An arginine on a target loop sits where three light-chain CDR residues line up against it and the backbones of both CDR3 loops come within hydrogen-bonding reach. The target is the protein with UniProt accession C7PEQ0, and the binder is an antibody Fv.

Target sequence: MHNKIYNSFIDRKAKGIKSFAVLIDPDKVNPADIADLAAKCTAAKVDYIFLGGSLVITNHLDECVQQFKTLCDIPVVLFPGSPSQVSRYADALLYLSVISGRNPELLIGQHVLSAPAVKKSGLEVISTGYVLIDGGAPTTVSYISNTTPIPSDKDDIAMCTAMAGEMLGMKVVFMDAGSGARKPITESMISRVASQVSAPIIVGGGIRDAEKAYLNCKAGADIIVVGNAIEKETSLIKEMADAVHAAAPVLK

Starting design: VH: EVQLVQSGAEVKKPGASVKVSCKASGYTFTSYYIHWVRQAPGQGLEWIGYINPSGGSANYRRKFQGRVTMTADTSTSTVYMELSSLRSEDTAVYYCARDWDRGGYFDYWGQGTLVTVSS VL: DVQVTQSPSSLSASVGDRVTITCRSSQSLLHSHRKTYLSWYLHKPGKAPQLLIYEVSNRFSGVPDRFSGSGSGTDFTLTISSLQPEDFATYYCQQKNNLPLTFGQGTKVEIK

Structure prediction before any mutation:
């Protein structure tokens, strides 16, 4: 109802404070491991938990949200792959339009079908321009979206796409190389986009070490999201969170 | 018709574990969550957590995380709650309760199980 | 955590009296499109708790019409319009809008 989560994105961006988000796929996470994940995220001062996946298994998402909300105080933000991926216990929903593509179903079509359920859920809805960037390998989102990712060296296309999204009312830009990407989005592309939009910029996909997370922040990303690397090794949570937070002003 | 029947009272020493059962009847066992709530002497009701009998996933209140385990046996329509590392503060009547609408309200409750922790 | 706080903690009343119990939530449970999951339970010593009111104001099946609930946002009320001998008990409000689920500390109603 209130814009609590969106305002946290804006407030942190205005202060130059970078945020670290851990992406959890409820279809892949073992429910028995969620307590340990919540504890590690809390100890590392992770700023957001993003929950979502490509396929809808409704009771897994809702139960996963409920576990995180019971076990820690970290905001839980839904990163939906389909209209049925809602939980009333989450703090907010990234309502994604695949603005990098030309598929009308992912631009607005599925939103028409999902809007009543999303409104009934009572979630804070954050209009998000989703910009898919080529990560060197096919991704679940590129297959399901039936769209060509922006080539990794076409900084001006990414910039214009994000600018257009912001001008059309998108509150957040999400630049994503996709789950399982072989290479992350370049710092050059991040910097080019950041020079032209005032909206918070989320960057994800293919980020495997703390140095890349730090450099993406220095290039202008506001929120770094990591899923795949942490799925493989949860000890990285602290290392990556520290790197992201080190990109912020020391005196705060 | 709907019934939740719990196991009998238990007396335990500090540091031990207790396992309380809750047998459901009169409805489709796997269609409803089972919550556990306790009441210590002279205190109010305290939520512990729940289990989804379909698949066995559970959610525990943070203060009990690490000490409580809930399981379900669909062949006997029975939910179990095990509480370990018992302390005198864990002396309470423990209730199971059925969740009508996944977070709506608790329409049917077990009769309660007194667990006494004394040295 | 969302706390719910009841008032009074205890009261004494005579058969036929009107009794009012309040429940205050530490944050608003009001929402334009989502239900307010505020419930009231009756609990007698040695017995299981019994649901009286769900979703602020709906009486559960079999609950006498002398029990009513009202309220919105942070402030909720259970009213017993004409107290009966069987109504001596401890009453609890509960919120289910947020996790963890929380109960009020209880209101003991004693019959004079």
């Amino acid at each position: 109802m209130h814009n609590k989560i969106y305002n946290s994105f804006i407030d942190r961006k205005a202060k130059g404070i970078k945020s670290f988000a851990v992406l959890i796929d409820p279809d892949k996470v073992n429910p028995a491991d969620i307590a340990d994940l919540a504890a590690k995220c809390t100890a590392a001062k992770v700023d957001y938990i993003f929950l979502g996946g490509s396929l809808v298994i409704t009771n897994h998402l809702d139960e996963c949200v409920q576990q995180f909300k019971t076990l820690c105080d970290i905001p839980v933000v839904l990163f939906p792959g389909s209209p049925s991926q809602v939980s009333r216990y989450a703090d907010a929903l990234l309502y994604l339009s695949v603005i990098s593509g030309r598929n009308p179903e992912l631009l607005i079509g599925q939103h028409v079908l999902s809007a009543p359920a999303v409104k009934k859920s009572g979630l804070e809805v954050i209009s998000t321009g989703y910009v898919l960037i080529d990560g060197g390998a096919p991704t679940t989102v590129s297959y399901i979206s039936n769209t060509t990712p922006i080539p990794s060296d076409k900084d001006d296309i990414a910039m214009c796409t994000a600018m257009a999204g912001e001008m059309l009312g998108m509150k957040v830009v999400f630049m994503d190389a996709g789950s399982g990407a072989r290479k992350p989005i370049t710092e050059s592309m991040i910097s080019r986009v950041a020079s032209q939009v005032s909206a918070p910029i989320i960057v994800g996909g293919g980020i495997r070490d703390a140095e890349k997370a730090y450099l993406n922040c220095k290039a202008g990303a506001d929120i770094i999201v990591v899923g795949n690397a942490i799925e493989k090794e949860t000890s990285l949570i602290k290392e990556m969170a520290d790197a992201v937070h080190a990109a912020a002003p020391v005196l705060k | 018709e709907v019934q939740l029947v719990q196991s009998g009272a238990e007396v335990k020493k500090p540091g031990a574990s207790v396992k309380v059962s809750c047998k459901a009847s009169g409805y489709t066992f796997t269609s409803y969550y089972i919550h556990w709530v306790r009441q210590a002497p002279g205190q109010g009701l305290e939520w512990i957590g729940y289990i989804n009998p379909s698949g066995g996933s559970a959610n525990y209140r943070r203060k009990f995380q690490g000490r409580v385990t809930m399981t379900a046996d669909t062949s006997t329509s029975t939910v179990y709650m095990e509480l370990s590392s018992l302390r005198s503060e864990d002396t309470a009547v423990y209730y199971c309760a059925r969740d009508w609408d996944r977070g709506g309200y608790f329409d049917y409750w077990g009769q309660g199980t007194l667990v006494t922790v004394s040295s | 955590d969302v706390q719910v706080t009841q008032s009074p903690s205890s009261l004494s009343a005579s058969v036929g009296d009107r009794v009012t119990i309040t429940c205050r939530s530490s944050q608003s449970l009001l929402h334009s499109h989502r239900k307010t999951y505020l419930s009231w339970y009756l609990h007698k010593p040695g017995k299981a708790p019994q649901l009286l009111i769900y979703e602020v104001s709906n009486r559960f099946s079999g609950v006498p019409d002398r029990f009513s609930g009202s309220g919105s946002g942070t402030d909720f009320t259970l009213t017993i319009s004409s107290l009966q001998p069987e109504d001596f008990a401890t009453y609890y409000c509960q919120q289910k809008n947020n996790l963890p689920l929380t109960f009020g500390q209880g209101t003991k109603v004693e019959i004079k």

The arginine is Arg88. Beside it, a helix running through Glu63, Gln66, Gln67, Thr70 and Leu71 lies mostly against VH. Binder residues carry a VH or VL label, and all others are the target's; numbering is sequential along each chain. Every structure and outcome here comes from computational prediction, with nothing measured at the bench.

The first trial swaps VL tyrosine 37 to glutamate in CDR-L1, where the ring rests against Arg88. The binder is predicted to hold the target about as firmly, so the starting design remains the incumbent. The glutamate forms a salt bridge with Arg88, but the backbone of VL Lys96 loses its hydrogen bond to that arginine. Gain and loss probably cancel.

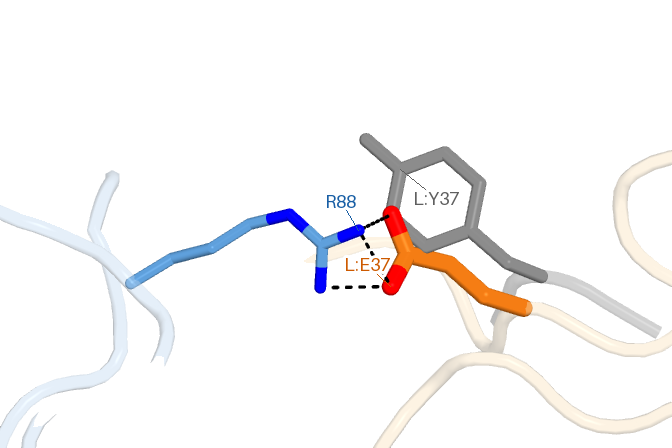
VL tyrosine 37 to glutamate beside Arg88, with the old side chain gray, the new one orange and target residues blue. In every panel, a dashed line is a polar contact in that particular model; the discussion ignores those that don't recur across predictions.

Next comes VH arginine 102 to lysine, at a CDR-H3 position that only grazes Arg88. With this swap, the modelled binder may well bind far less avidly, and the arginine stays. No reliable pose emerges. Since the charge is conserved, arginine's reach or its guanidinium group may matter, though so slight a contact does not explain the drop.

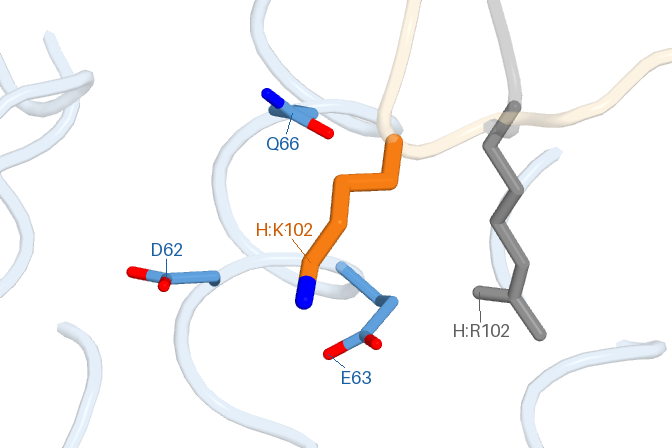
VH arginine 102 to lysine, with the old binder laid onto the new pose near target Asp62, Glu63 and Gln66.

In CDR-H2, VH alanine 58 to valine alters a residue whose backbone hydrogen-bonds to Gln67. The computed binding verdict is favorable, and this variant becomes the incumbent. Valine makes the same bond and adds no contact. Its branched side chain might steady the backbone, but that is conjecture.

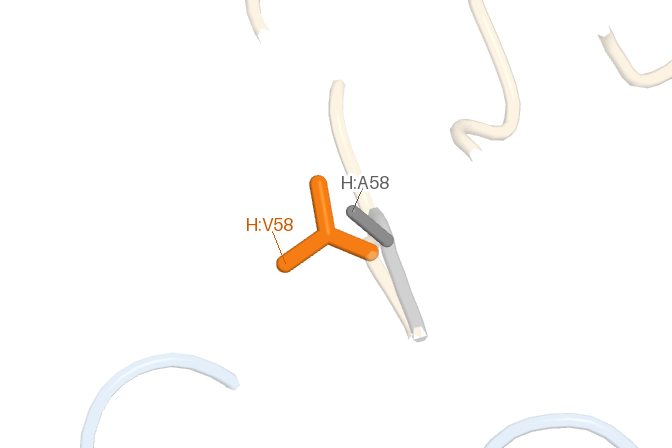
VH alanine 58 to valine, with no target residue close enough to draw.

On that background, VH glycine 103 to asparagine adds a side chain where CDR-H3 now just brushes Arg88. Predicted binding strength seems level with the incumbent's, so glycine is retained. The asparagine hydrogen-bonds to Arg88, perhaps earning only enough to pay for taking its amide out of water.

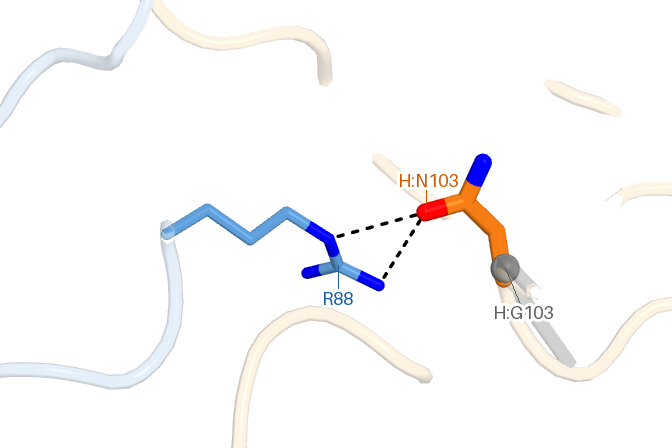
VH glycine 103 to asparagine beside Arg88.

The following trial changes VH arginine 102 to serine; in this incumbent, the arginine lightly touches the target's Asn59. The binder is predicted to hold the target far less firmly, and the swap is dropped. As with lysine, the Fv cannot be placed with confidence. Arginine may support the conformation of CDR-H3 in a way its sparse target contacts do not reveal.

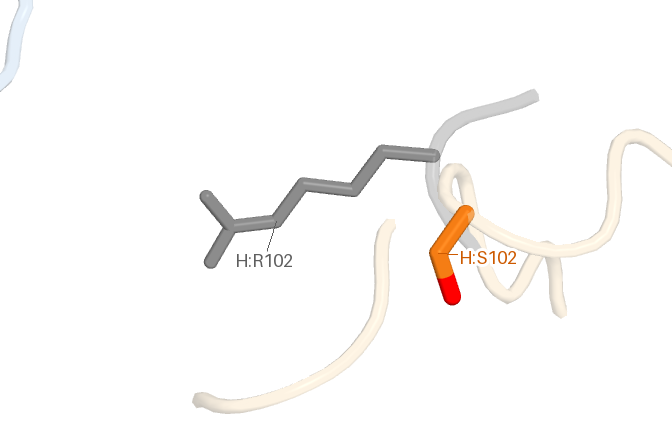
VH arginine 102 to serine, with the old binder laid onto the new pose and no target residue near enough to draw.

VL histidine 33 to tryptophan enlarges a CDR-L1 ring that leans on Lys119. The modelled binder may well bind much less avidly, so histidine stays. The resulting pose is too uncertain to read contacts from, although the indole could simply be too large for this spot.

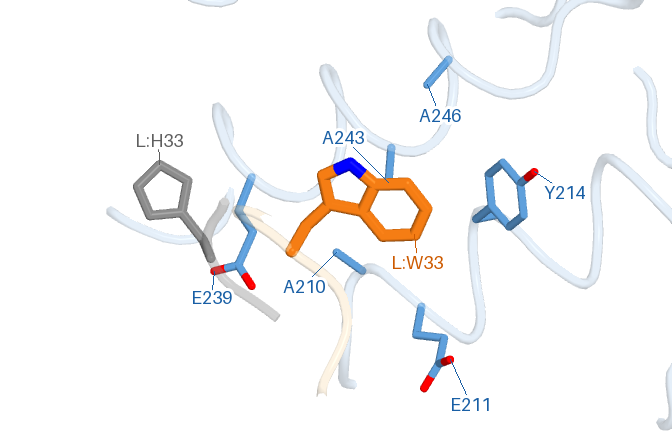
VL histidine 33 to tryptophan, with the old binder laid onto the new pose near Ala210, Glu211, Tyr214, Glu239, Ala243 and Ala246.

Back in CDR-H3, VH glycine 103 to tryptophan replaces a residue in glancing contact with Arg88. The computed verdict on binding is strongly unfavorable, and the incumbent stands. There is no dependable pose. Because asparagine is tolerated here, bulk is a likelier cause than a strict need for glycine.

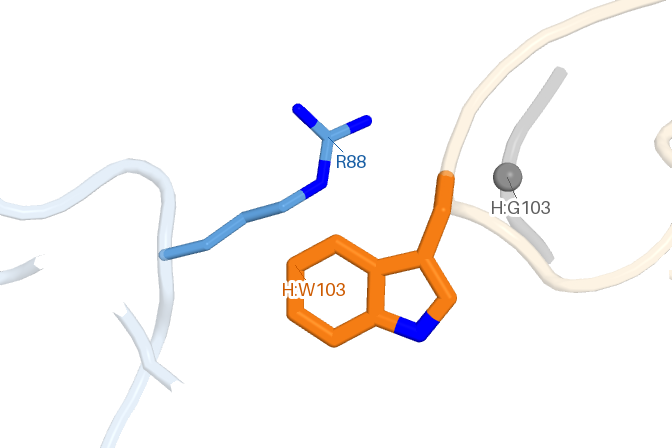
VH glycine 103 to tryptophan beside Arg88.

VL lysine 96 to glutamine takes us to CDR-L3. In the incumbent, the lysine's backbone hydrogen-bonds to Arg88 and Tyr89, while its positive charge sits close to that of Arg88. Predicted binding strength seems higher, making this the new incumbent. Both backbone bonds survive, and VH Arg102 gains a salt bridge to target Asp62. Relief of charge repulsion is the simplest reading, possibly helped by that bridge.

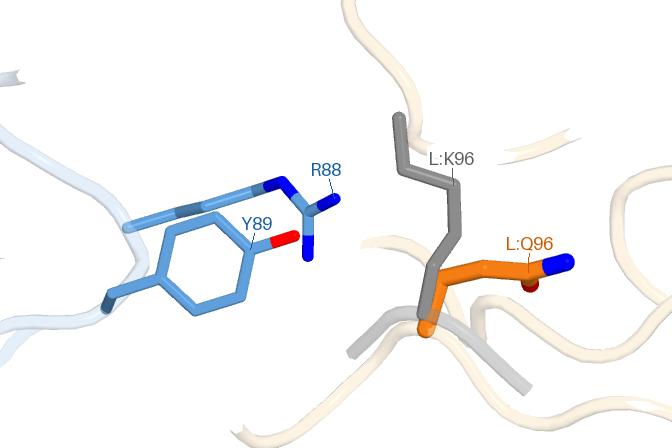
VL lysine 96 to glutamine beside Arg88 and Tyr89.

Next door, VL asparagine 97 to glutamate puts an acid at a position that only skims Arg88 and Tyr89. The binder is expected to hold the target about as firmly, and the swap is not carried forward. Glutamate stays equally peripheral. VH Arg102 trades its Asp62 salt bridge for a hydrogen bond to target Asn59, while VL Arg34 settles against Ser121 and nears the charge of Arg88. These shifts may offset one another.

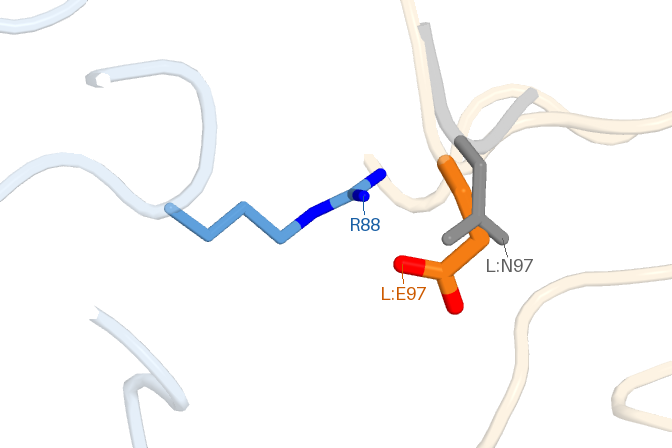
VL asparagine 97 to glutamate near Arg88.

VL asparagine 97 to arginine brings the opposite charge to the same fringe of Arg88 and Tyr89. The modelled binder may well bind far less avidly, leaving the incumbent in place. No trustworthy pose results. A long cation near Arg88 plausibly brings repulsion, crowding or both.

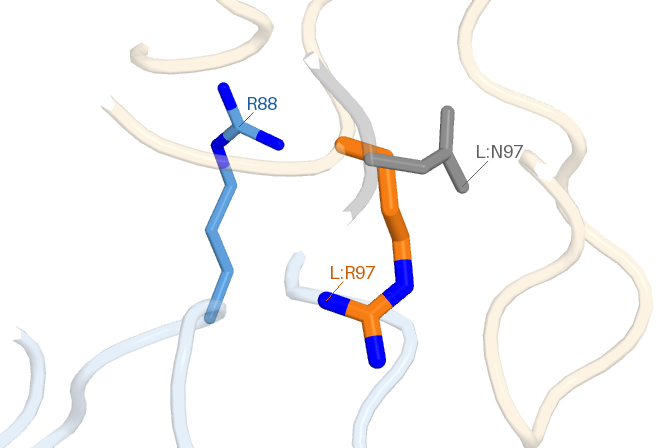
VL asparagine 97 to arginine near Arg88.

VL asparagine 97 to aspartate keeps the size of the residue brushing Arg88 and Tyr89 but makes it negative. The computed binding verdict is slightly favorable, and the aspartate joins the incumbent. Its own contacts remain marginal, while VL Arg34 again meets Ser121 and approaches the charge of Arg88. This time the Asp62 salt bridge is not lost, which may be why the shorter acid gains a little where glutamate does not.

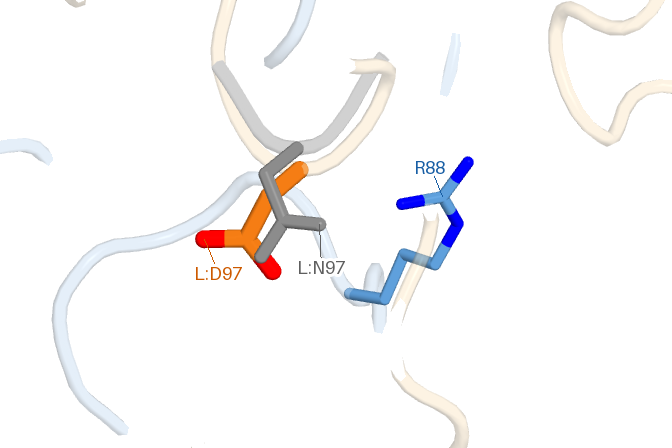
VL asparagine 97 to aspartate near Arg88.

VH glycine 103 to aspartate changes a residue whose backbone, in the current model, hydrogen-bonds to Arg88. Predicted binding strength seems level with the incumbent's, and glycine stays. The aspartate keeps the backbone bond but forms no salt bridge. Elsewhere, VH Val58 loses its bond to Gln67, and VL Asp1 comes near the like-charged Asp73. The added acid apparently brings no net benefit.

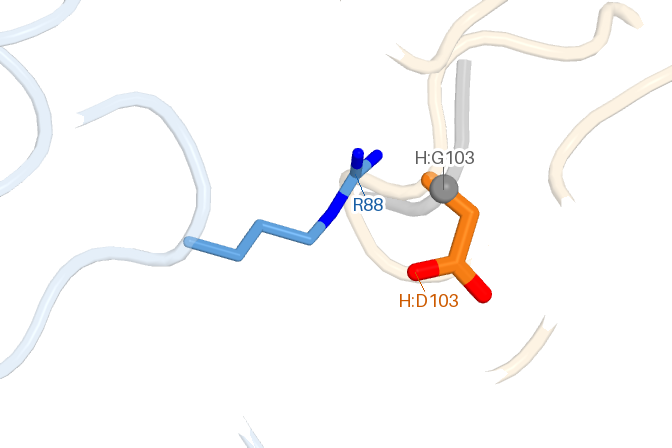
VH glycine 103 to aspartate beside Arg88.

Over on the helix, VH tyrosine 50 to threonine removes a CDR-H2 side chain that both lies against Gln66 and hydrogen-bonds to it. The binder is predicted to hold the target less firmly, so tyrosine is kept. Threonine makes no lasting contact, presumably because it is too short. Its neighbors close in on Glu63 and Gln66, but VH Trp47 loses Thr70, VH Arg62 loses Cys72, and VL Arg34 gives up its hydrogen bond to Ser121.

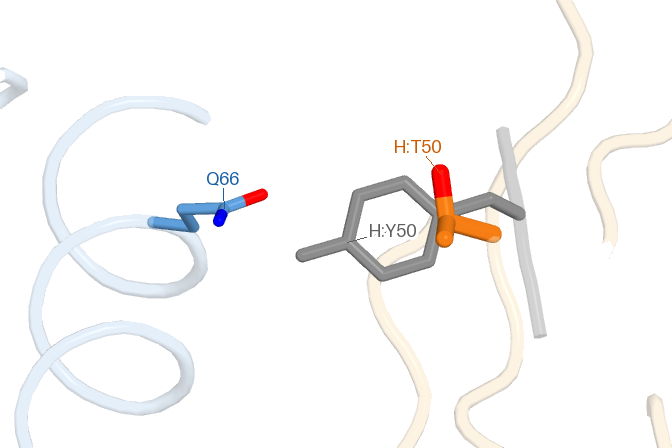
VH tyrosine 50 to threonine beside Gln66.

VL arginine 34 to leucine removes a CDR-L1 positive charge close to Arg88. This arginine hydrogen-bonds to the backbones of Arg88 and Ser121 and nestles against both residues and Gly122. With leucine, the modelled binder may well bind less avidly, and the incumbent holds. Leucine rests on Lys120 instead, and VL His33 loses Lys119, although VL Ser32 and VH Arg62 gain bonds to the backbones of Lys120 and Cys72, respectively. The arginine's contacts seem to be worth more than its repulsion costs.

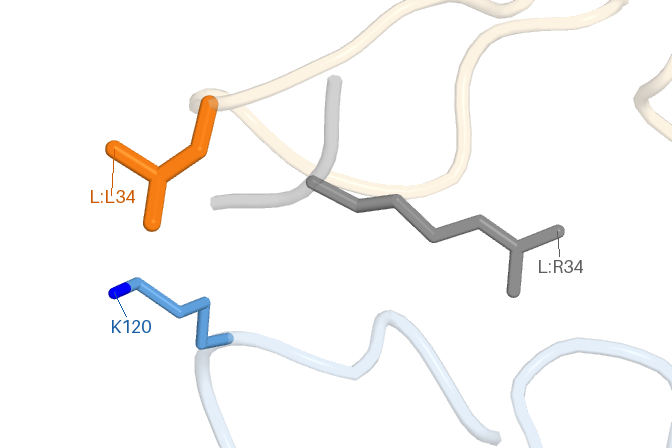
VL arginine 34 to leucine, with the old binder laid onto the new pose near Lys120.

The best design of the series combines VH alanine 58 to valine, VL lysine 96 to glutamine and VL asparagine 97 to aspartate. Its predicted binding ranks far above the start's, and its interface is modelled with confidence.

Final design: VH: EVQLVQSGAEVKKPGASVKVSCKASGYTFTSYYIHWVRQAPGQGLEWIGYINPSGGSVNYRRKFQGRVTMTADTSTSTVYMELSSLRSEDTAVYYCARDWDRGGYFDYWGQGTLVTVSS VL: DVQVTQSPSSLSASVGDRVTITCRSSQSLLHSHRKTYLSWYLHKPGKAPQLLIYEVSNRFSGVPDRFSGSGSGTDFTLTISSLQPEDFATYYCQQQDNLPLTFGQGTKVEIK

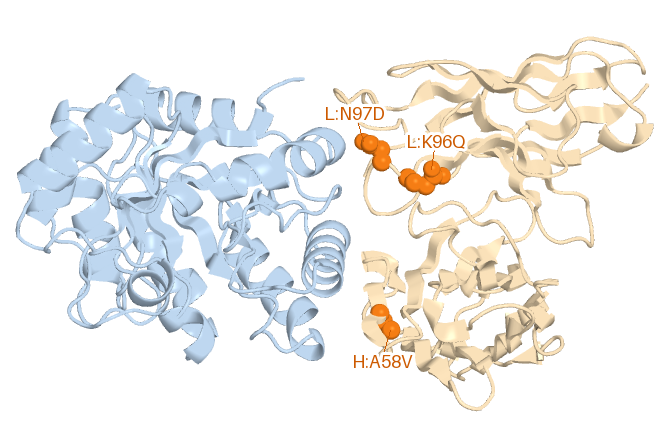
The final complex, with the target pale blue, the binder pale orange and side chains that differ from the start as orange spheres.

Along the helix, the predictions favor a long, hydrogen-bonding aromatic, VH Tyr50, against Gln66, and valine over alanine at VH 58. Untested positions supply the remaining contacts there: VH Tyr33, VH Asn52 and VH Ser57 bond to Glu63, VH Trp47 and VH Asn59 cover Thr70, VH Gln65 meets Leu71, VH Arg62 pairs with Asp73, and VL Leu99 lies against Gln66, Lys69 and Tyr89.

Around Arg88, they favor backbone hydrogen bonds, neutral glutamine at VL 96 and, slightly, a short acid at VL 97. Tyrosine or glutamate serves at VL 37, and glycine or a small polar residue at VH 103. They also favor keeping VH Arg102, VL His33 and VL Arg34, the last despite its charge. The things to avoid are positive charge at VL 96 or VL 97 and the bulk of tryptophan at VH 103 or VL 33.